# Nanobody variants against a helical surface of RPAC2

The nanobody covers a mostly helical surface of RPAC2 from Neoptera, a subunit shared by DNA-directed RNA polymerases I and III. Two helical stretches and a short loop form the site, which mixes nonpolar side chains with polar and charged ones. All structures here are computed rather than measured, as is each verdict on whether a mutation strengthens binding, weakens it or leaves it alone.

Target sequence: MGRLAEIAGDAATGDKSRTFVFQDEGHTLGNVLRSVISQYPDVQFCGYTVPHPSEAKMHFRIQMKRGRAVDALRQGLEDVEKLCDHTTKTFTRAWESYKQSTSVE

Starting nanobody sequence: QGQLVESGGGLVQPGGSLRLSCADAGSYFVIYPMAWYRQAPGKERELVARITTDGDTMYADFVKGRFTISRDNAKSTLYLQMNSLKPEDTAMYYCAREYKVGRMTPPYWGQGTRVTVSA

Folding the sequences together gives this model.
Amino acid sequence: MGRLAEIAGDAATGDKSRTFVFQDEGHTLGNVLRSVISQYPDVQFCGYTVPHPSEAKMHFRIQMKRGRAVDALRQGLEDVEKLCDHTTKTFTRAWESYKQSTSVE
Amino acid sequence: QGQLVESGGGLVQPGGSLRLSCADAGSYFVIYPMAWYRQAPGKERELVARITTDGDTMYADFVKGRFTISRDNAKSTLYLQMNSLKPEDTAMYYCAREYKVGRMTPPYWGQGTRVTVSA
């Protein structure tokens, strides 16, 4: 429940444009997700707001040139996970290299 | 928007070599598979080579060991070394960043660079 997004649609644009509501998320997820999704070729617009800081909700809007907004969201979340995985691997390599250099006497 | 910019194309004699480059101005090069495609006049665009984020490569059968795809993640740049070029390699060559946004979303394409192989 807590990490599932609420899906809100616009009847006039069907599946191409949607606003998603994320519970317990804010600028950290909103900014990186907007950055990643905005580079997809079929995305016309992508943006987010945190309308009520006290409610811990983030509203995320995707408008597609073609295709479904929900598919762009899914790919965006997967790509953010890949970024985190890459960052973790980079850190781990640097940390192991540091430990080797400090243990070689 | 010009996020992928190919260069290195040109006119070359059969048997010659070219090195194509593709600069990815985007921020996320390291997490995407990359590919080279080509399109000869009057033909459909076809895969030339693909490289994963981990560096694993795949080549179309017509390459037959003549081309090498590589990537430099530090420079956000994709390369295609083309050796033993033949006239049938004449085409527009496109860099592609591959996404899986539904089944209707194509790869992101660069503007292309022209390769002409003629005697």
């Amino acid at each position: 429940m807590g990490r599932l997004a609420e899906i809100a649609g616009d009847a006039a644009t069907g599946d191409k444009s949607r606003t998603f509501v994320f519970q317990d998320e804010g600028h950290t997820l909103g900014n990186v997700l907007r950055s990643v999704i905005s580079q997809y070729p079929d995305v016309q617009f992508c943006g987010y707001t945190v309308p009520h800081p006290s409610e811990a909700k983030m509203h995320f809007r995707i408008q597609m040139k073609r295709g479904r907004a929900v598919d762009a969201l899914r790919q965006g979340l997967e790509d953010v996970e890949k970024l985190c995985d890459h960052t973790t691997k980079t850190f781990t390599r640097a940390w192991e290299s540091y430990k080797q250099s400090t243990s070689v006497e | 928007q010009g996020q992928l910019v190919e260069s290195g194309g040109g006119l070359v004699q059969p048997g010659g070599s070219l090195r194509l480059s593709c600069a990815d101005a985007g921020s996320y090069f390291v997490i995407y598979p990359m590919a080279w495609y080509r399109q000869a006049p009057g033909k459909e665009r076809e895969l030339v080579a693909r490289i994963t984020t981990d560096g694993d490569t795949m080549y179309a059968d017509f390459v037959k060991g003549r081309f090498t795809i590589s990537r430099d993640n530090a420079k956000s740049t994709l390369y295609l070394q083309m050796n033993s070029l033949k006239p049938e390699d004449t085409a527009m060559y496109y860099c592609a960043r591959e996404y899986k946004v539904g089944r209707m979303t194509p790869p992101y394409w660069g503007q292309g660079t022209r390769v002409t192989v003629s005697a």

Numbering is sequential along each chain and follows no antibody scheme. In the starting design, the binder's CDR1 loop lies against target Ser35, Val36, Gln39, Asp79, Lys82, Leu83 and His86. Its CDR3 loop meets target Tyr40, Pro41, Asp71, Ala72 and Gln75. Each candidate is made from the running best and compared with it.

## Ile31 to Arg

Mutating Ile31 to Arg in CDR1 makes predicted binding weaker. The isoleucine rests against target Asp79, Lys82 and Leu83, whereas the arginine candidate cannot be placed with confidence. Arginine could in principle pair with Asp79, but a long cationic side chain probably sits poorly beside Lys82 and the nonpolar Leu83. The starting design remains the running best.

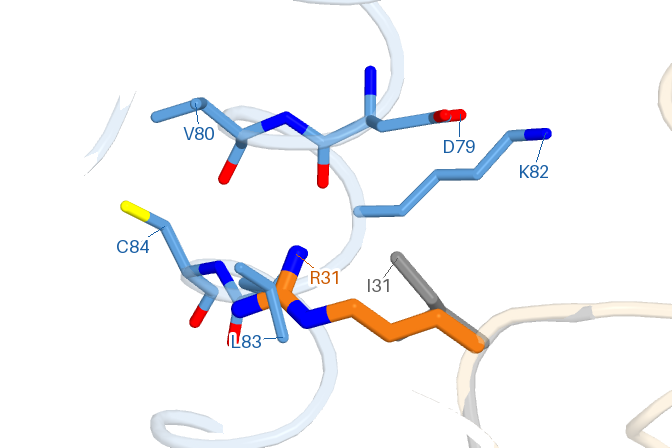
Ile31 to Arg, laid onto the earlier pose near target Asp79, Lys82 and Leu83, with the old side chain gray, the new one orange and target residues blue. The close-ups each come from a single predicted structure, whose polar contacts are dashed; the text goes by what most predictions agree on, which may be fewer bonds.

## Tyr28 to Val

The candidate carrying Tyr28 to Val in CDR1 is inferior by the score and is dropped. Tyr28 hydrogen-bonds to target Ser35 and also lies against Val36, Gln39 and Leu83, bridging both helical stretches. No reliable pose emerges with valine, which likely lacks the reach to span them and has no hydroxyl to offer Ser35.

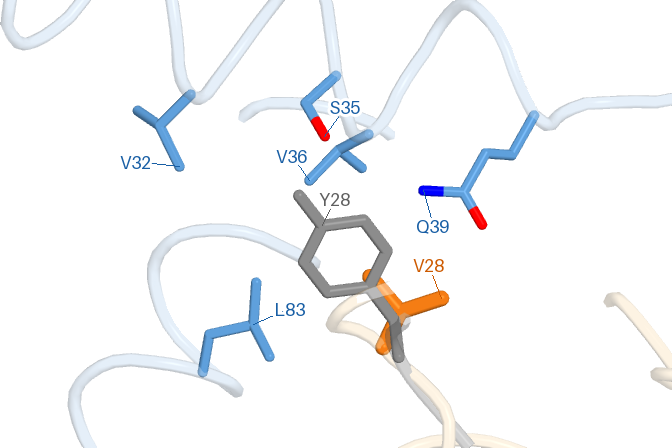
Tyr28 to Val, with target Val32, Ser35, Val36, Gln39 and Leu83.

## Met58 to Asn and Val101 to His

Together, Met58 to Asn in CDR2 and Val101 to His in CDR3 give stronger predicted binding, and this candidate becomes the running best. Position 58 has no persistent target contact before or after. Val101 touches target Tyr40, Asp71, Ala72 and Gln75, while the histidine finds no stable partner.

The pose shifts, however, bringing binder Tyr99 against target Gln75 and binder Met104 against target Tyr40. Binder Arg103 also approaches the like-charged target Arg74. The new packing may outweigh that repulsion and the lost valine contacts, but neither mutation can be credited alone.

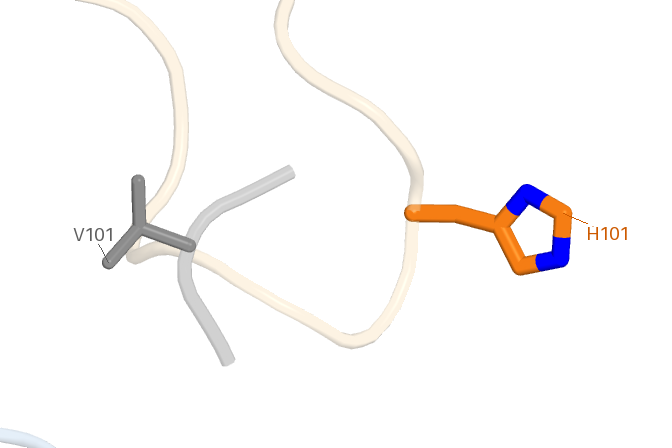
Val101 to His, with the old binder laid onto the new pose and no target residue close enough to be drawn.

## Tyr28 to Gly and Ile31 to Gly

With Tyr28 to Gly and Ile31 to Gly, predicted binding is far weaker, and the running best stands. The original side chains together cover target Ser35, Val36, Gln39, Asp79, Lys82 and Leu83. The glycine candidate has no dependable pose, plausibly because it strips away this packing and loosens CDR1.

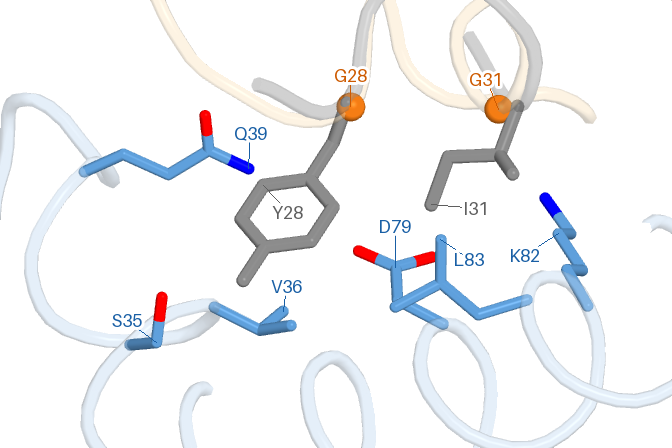
Tyr28 to Gly and Ile31 to Gly, laid onto the earlier pose beside target Ser35, Val36, Gln39, Asp79, Lys82 and Leu83.

## Tyr99 to Asn and Thr105 to His

Pairing Tyr99 to Asn with Thr105 to His in CDR3 yields a candidate that is inferior by the score, so neither is kept. Tyr99 lies against target Tyr40, Pro41 and Gln75, of which asparagine retains only Gln75. At position 105, a hydrogen bond and packing with target Asp42 give way to contact with Tyr40. The backbone hydrogen bond from binder Lys100 to Gln75 also disappears, as does the contact of binder Met104 with Tyr40. Either mutation could contribute to the decline.

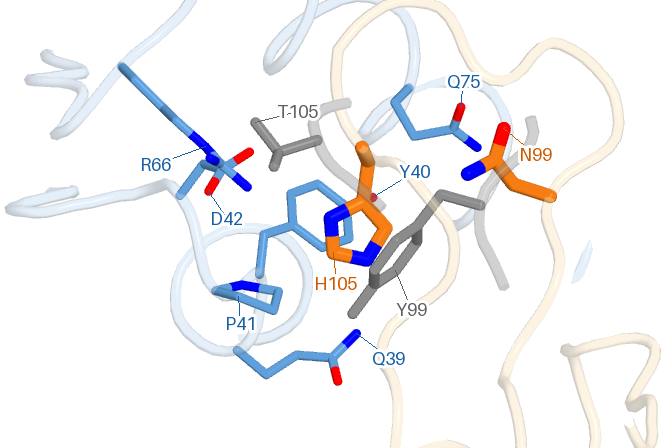
Tyr99 to Asn and Thr105 to His, with target Tyr40, Pro41, Asp42 and Gln75.

## Tyr99 to Ser

On its own, Tyr99 to Ser weakens predicted binding and is set aside. Serine only grazes target Gln75 and no longer reaches Tyr40 or Pro41. Aromatic rings pack well against tyrosine and proline, so the result suggests that this target loop needs a broad side chain opposite it.

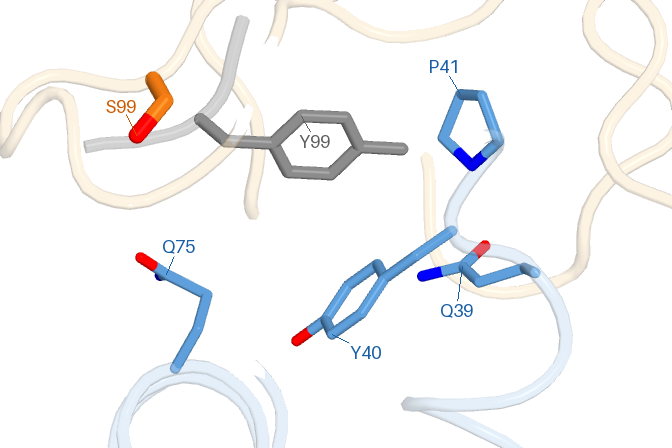
Tyr99 to Ser, with target Gln39, Tyr40, Pro41 and Gln75.

## Tyr28 to Ile and Ile31 to Lys

The combination of Tyr28 to Ile and Ile31 to Lys is far inferior by the score and is discarded. No trustworthy pose remains to show what replaces the hydrogen bond to target Ser35 or the packing around Leu83. Isoleucine lacks the tyrosine's ring and hydroxyl, and lysine would put positive charge near target Lys82. Both are plausible costs, though their shares are unresolved.

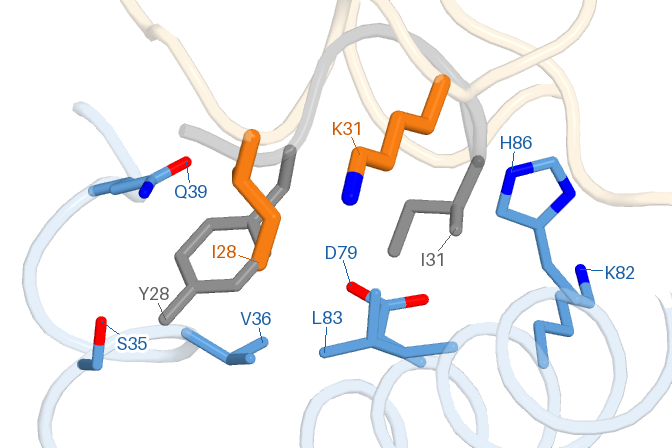
Tyr28 to Ile and Ile31 to Lys, with target Ser35, Val36, Gln39, Asp79, Lys82 and Leu83.

## Val30 to Thr

Predicted binding is weaker when CDR1 carries Val30 to Thr, so valine stays. Both side chains rest on target His86 and are similar in shape, but threonine swaps a methyl group for a hydroxyl, which may suit this contact less well. Elsewhere, binder Lys100 loses its backbone hydrogen bond to target Gln75.

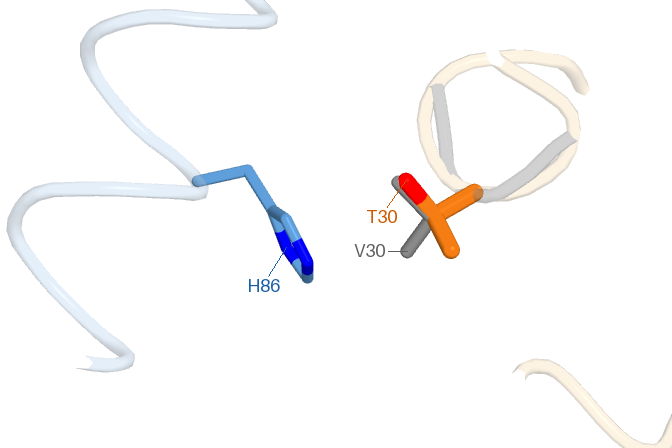
Val30 to Thr, with target His86.

## Met104 to Thr

Met104 to Thr in CDR3 is superior by the score and joins the running best. Methionine contacts target Tyr40 and Ala72, whereas threonine sits against Asp71 in a shifted pose. Binder Gln3 gains a hydrogen bond to the backbone of target Gln39, and binder Ile31 and His101 gain backbone hydrogen bonds to target Lys82 and Gln75, respectively.

Binder Tyr99 and Lys100 lose their contacts with Gln75, but binder Arg103 also moves away from target Arg74. The benefit may therefore come from reseating the binder with new hydrogen bonds and less repulsion.

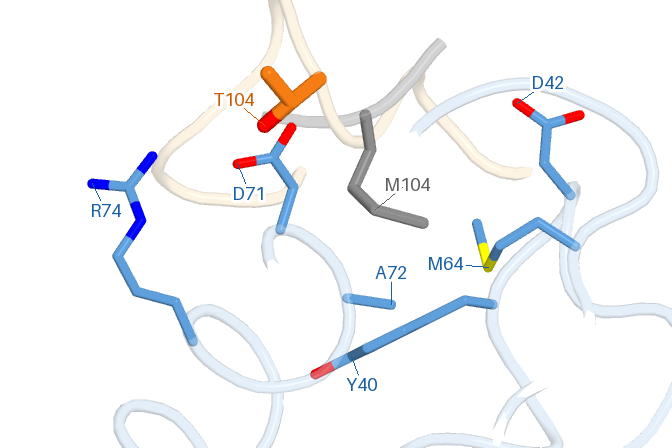
Met104 to Thr, with target Tyr40, Asp71, Ala72 and Arg74.

## Thr105 to Ile

Changing Thr105 to Ile in CDR3 strengthens predicted binding, and the mutation is carried forward. In the current pose, threonine touches target Tyr40 and Gln75. Isoleucine keeps both and extends to Pro41 and Ala72, so the larger hydrophobic side chain appears to fill this mostly nonpolar patch more fully. Binder Ser27 gains a backbone hydrogen bond to target Gln39 and binder Tyr99 returns to Gln75, while binder Pro106 leaves target Asp42.

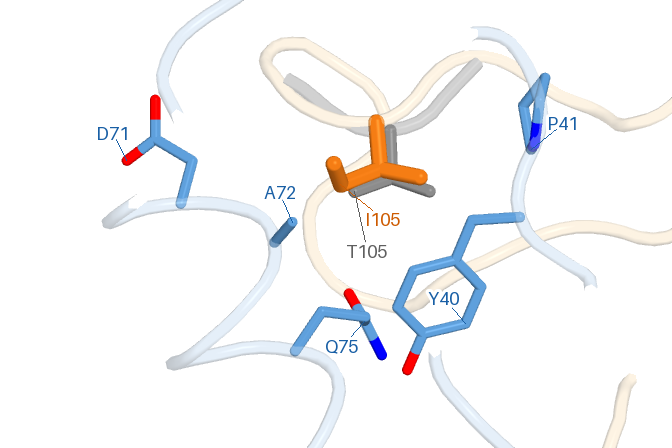
Thr105 to Ile, with target Tyr40, Pro41, Asp71, Ala72 and Gln75.

## Pro106 to Trp

Pro106 to Trp in CDR3 leaves predicted binding far weaker and is not retained. Proline sits against target Pro41, while tryptophan lies on Asp42 and Arg66 instead. Binder His101 picks up contact with target Asp71 but loses hydrogen bonds to Gln75 and Glu78, and binder Tyr99 parts from Gln75. These wider losses suggest that the compact, rigid proline helps hold CDR3 in shape.

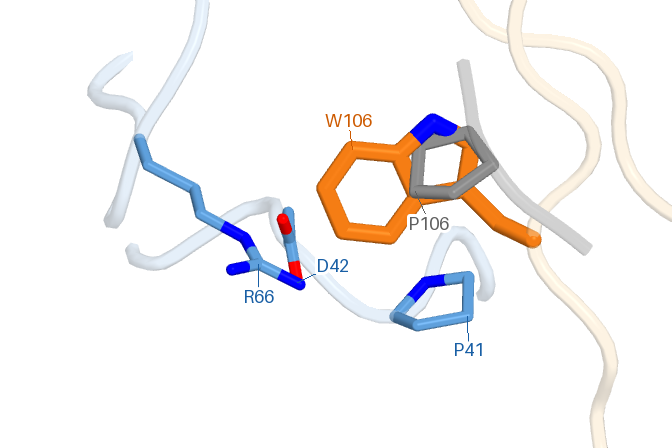
Pro106 to Trp, with target Pro41, Asp42 and Arg66.

## Gly26 to Leu

By the score, Gly26 to Leu in CDR1 is inferior, and glycine is kept. Leucine turns a marginal contact with target Gln39 into side-chain packing, but neighboring binder Ser27 loses its backbone hydrogen bond to the same residue. Glycine may allow a loop conformation that larger residues disturb.

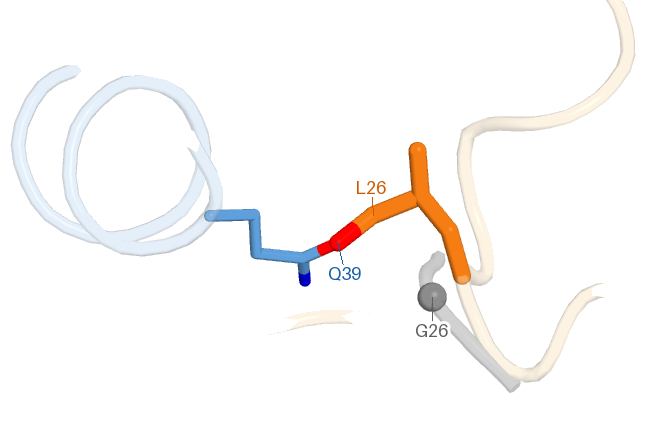
Gly26 to Leu, with target Gln39.

## Tyr99 to Phe

The mutation Tyr99 to Phe gives weaker predicted binding, leaving the running best unchanged. Phenylalanine meets target Tyr40, Pro41 and Gln75 just as tyrosine does, so the contacts do not explain the result. The hydroxyl seems to matter as well as the ring, although its role is unclear.

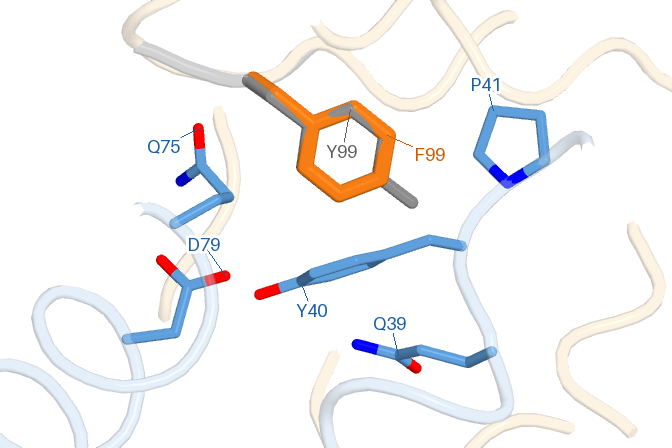
Tyr99 to Phe, with target Gln39, Tyr40, Pro41, Gln75 and Asp79.

## Gly26 to Tyr and Tyr32 to His

A candidate with Gly26 to Tyr and Tyr32 to His, both in CDR1, is far inferior by the score and goes no further. Tyr26 forms a backbone hydrogen bond to target Gln39, which glycine only brushes. Tyr32 hydrogen-bonds to target Asp79 and rests against it, whereas the shorter histidine scarcely reaches it. Losing that interaction is a likely cost, but replacing the glycine may also contribute.

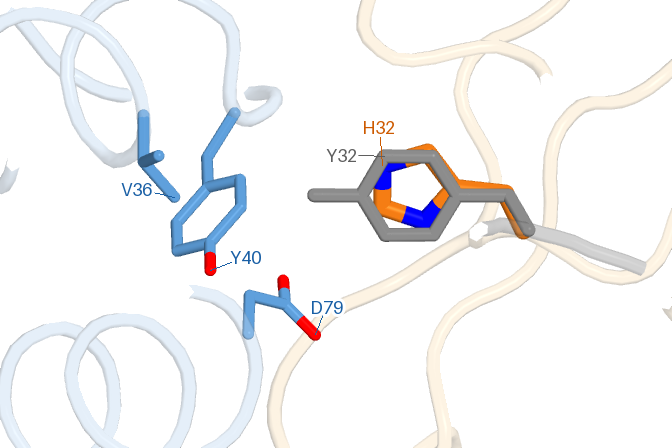
Tyr32 to His, with target Val36, Tyr40 and Asp79.

## Ser27 to Tyr

After Ser27 to Tyr in CDR1, predicted binding is essentially unchanged, and the running best keeps serine. Both residues make a backbone hydrogen bond to target Gln39. That bond does not involve the binder's side chain, which probably explains the tolerance for a much larger one.

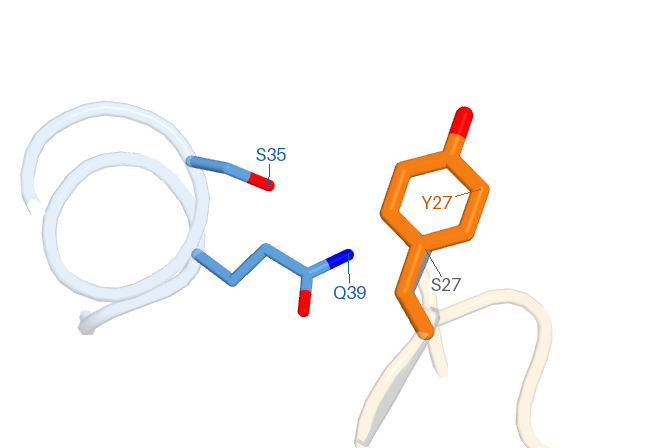
Ser27 to Tyr, with target Ser35 and Gln39.

## His101 to Glu

Mutating His101 to Glu in CDR3 results in weaker predicted binding, so histidine remains. In the running best, His101 lies against target Arg74 and Glu78, hydrogen-bonds to both, and makes a backbone hydrogen bond to Gln75. Glutamate holds no lasting contact, and binder Ser27 loses its backbone bond to target Gln39. Repulsion from Glu78 may outweigh any attraction to Arg74.

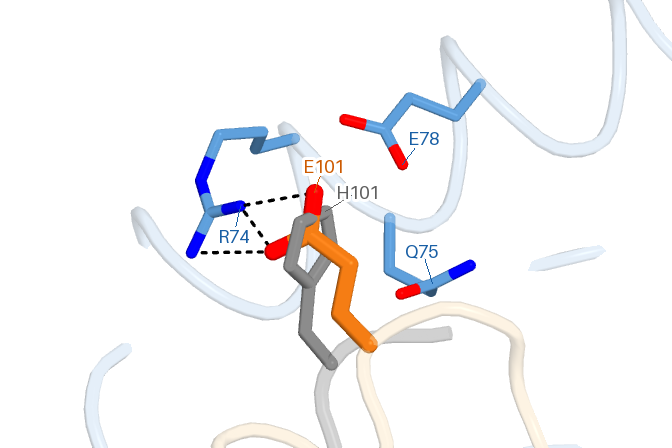
His101 to Glu, with target Arg74, Gln75 and Glu78.

## Met58 to Asn, Val101 to His, Met104 to Thr and Thr105 to Ile combined

The best design overall carries Met58 to Asn, Val101 to His, Met104 to Thr and Thr105 to Ile. Its predicted binding is far stronger than that of the starting design, and its interface is modelled with moderate confidence.

Final nanobody sequence: QGQLVESGGGLVQPGGSLRLSCADAGSYFVIYPMAWYRQAPGKERELVARITTDGDTNYADFVKGRFTISRDNAKSTLYLQMNSLKPEDTAMYYCAREYKHGRTIPPYWGQGTRVTVSA

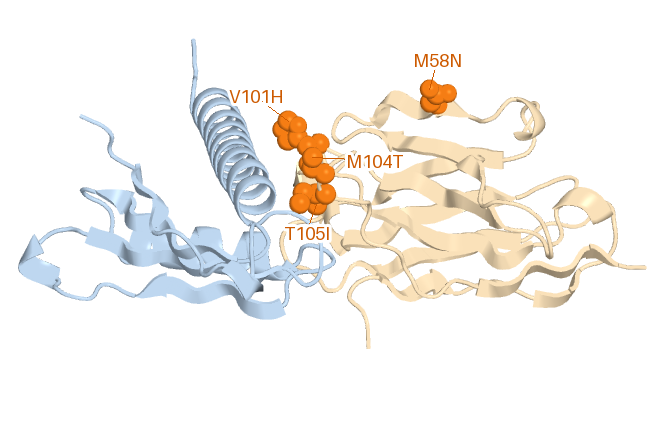
The whole final complex, with the target pale blue, the binder pale orange and side chains that differ from the start as orange spheres.

## What this target wants from a binder

Against the target helices, the predictions favor an aromatic and aliphatic CDR1. Binder Tyr28 spans target Ser35, Val36, Gln39 and Leu83, and binder Tyr32 hydrogen-bonds to target Asp79. Nonpolar, branched side chains suit binder position 30, against His86, and position 31, against Lys82 and Leu83.

In CDR3, they favor Tyr99 and a hydrophobic Ile105 over target Tyr40 and Pro41, with binder Pro106 and the untested Tyr108 alongside. Threonine is preferred to methionine at position 104. In the final pose, histidine at 101 suits the oppositely charged target pair Arg74 and Glu78.

The predictions disfavor smaller side chains at binder positions 28 and 99, removal of the Tyr99 hydroxyl, a polar threonine at 30, positive charge at 31, negative charge at 101, and bulk at 26 or 106. Position 27, which engages the target through its backbone, accepts either serine or tyrosine.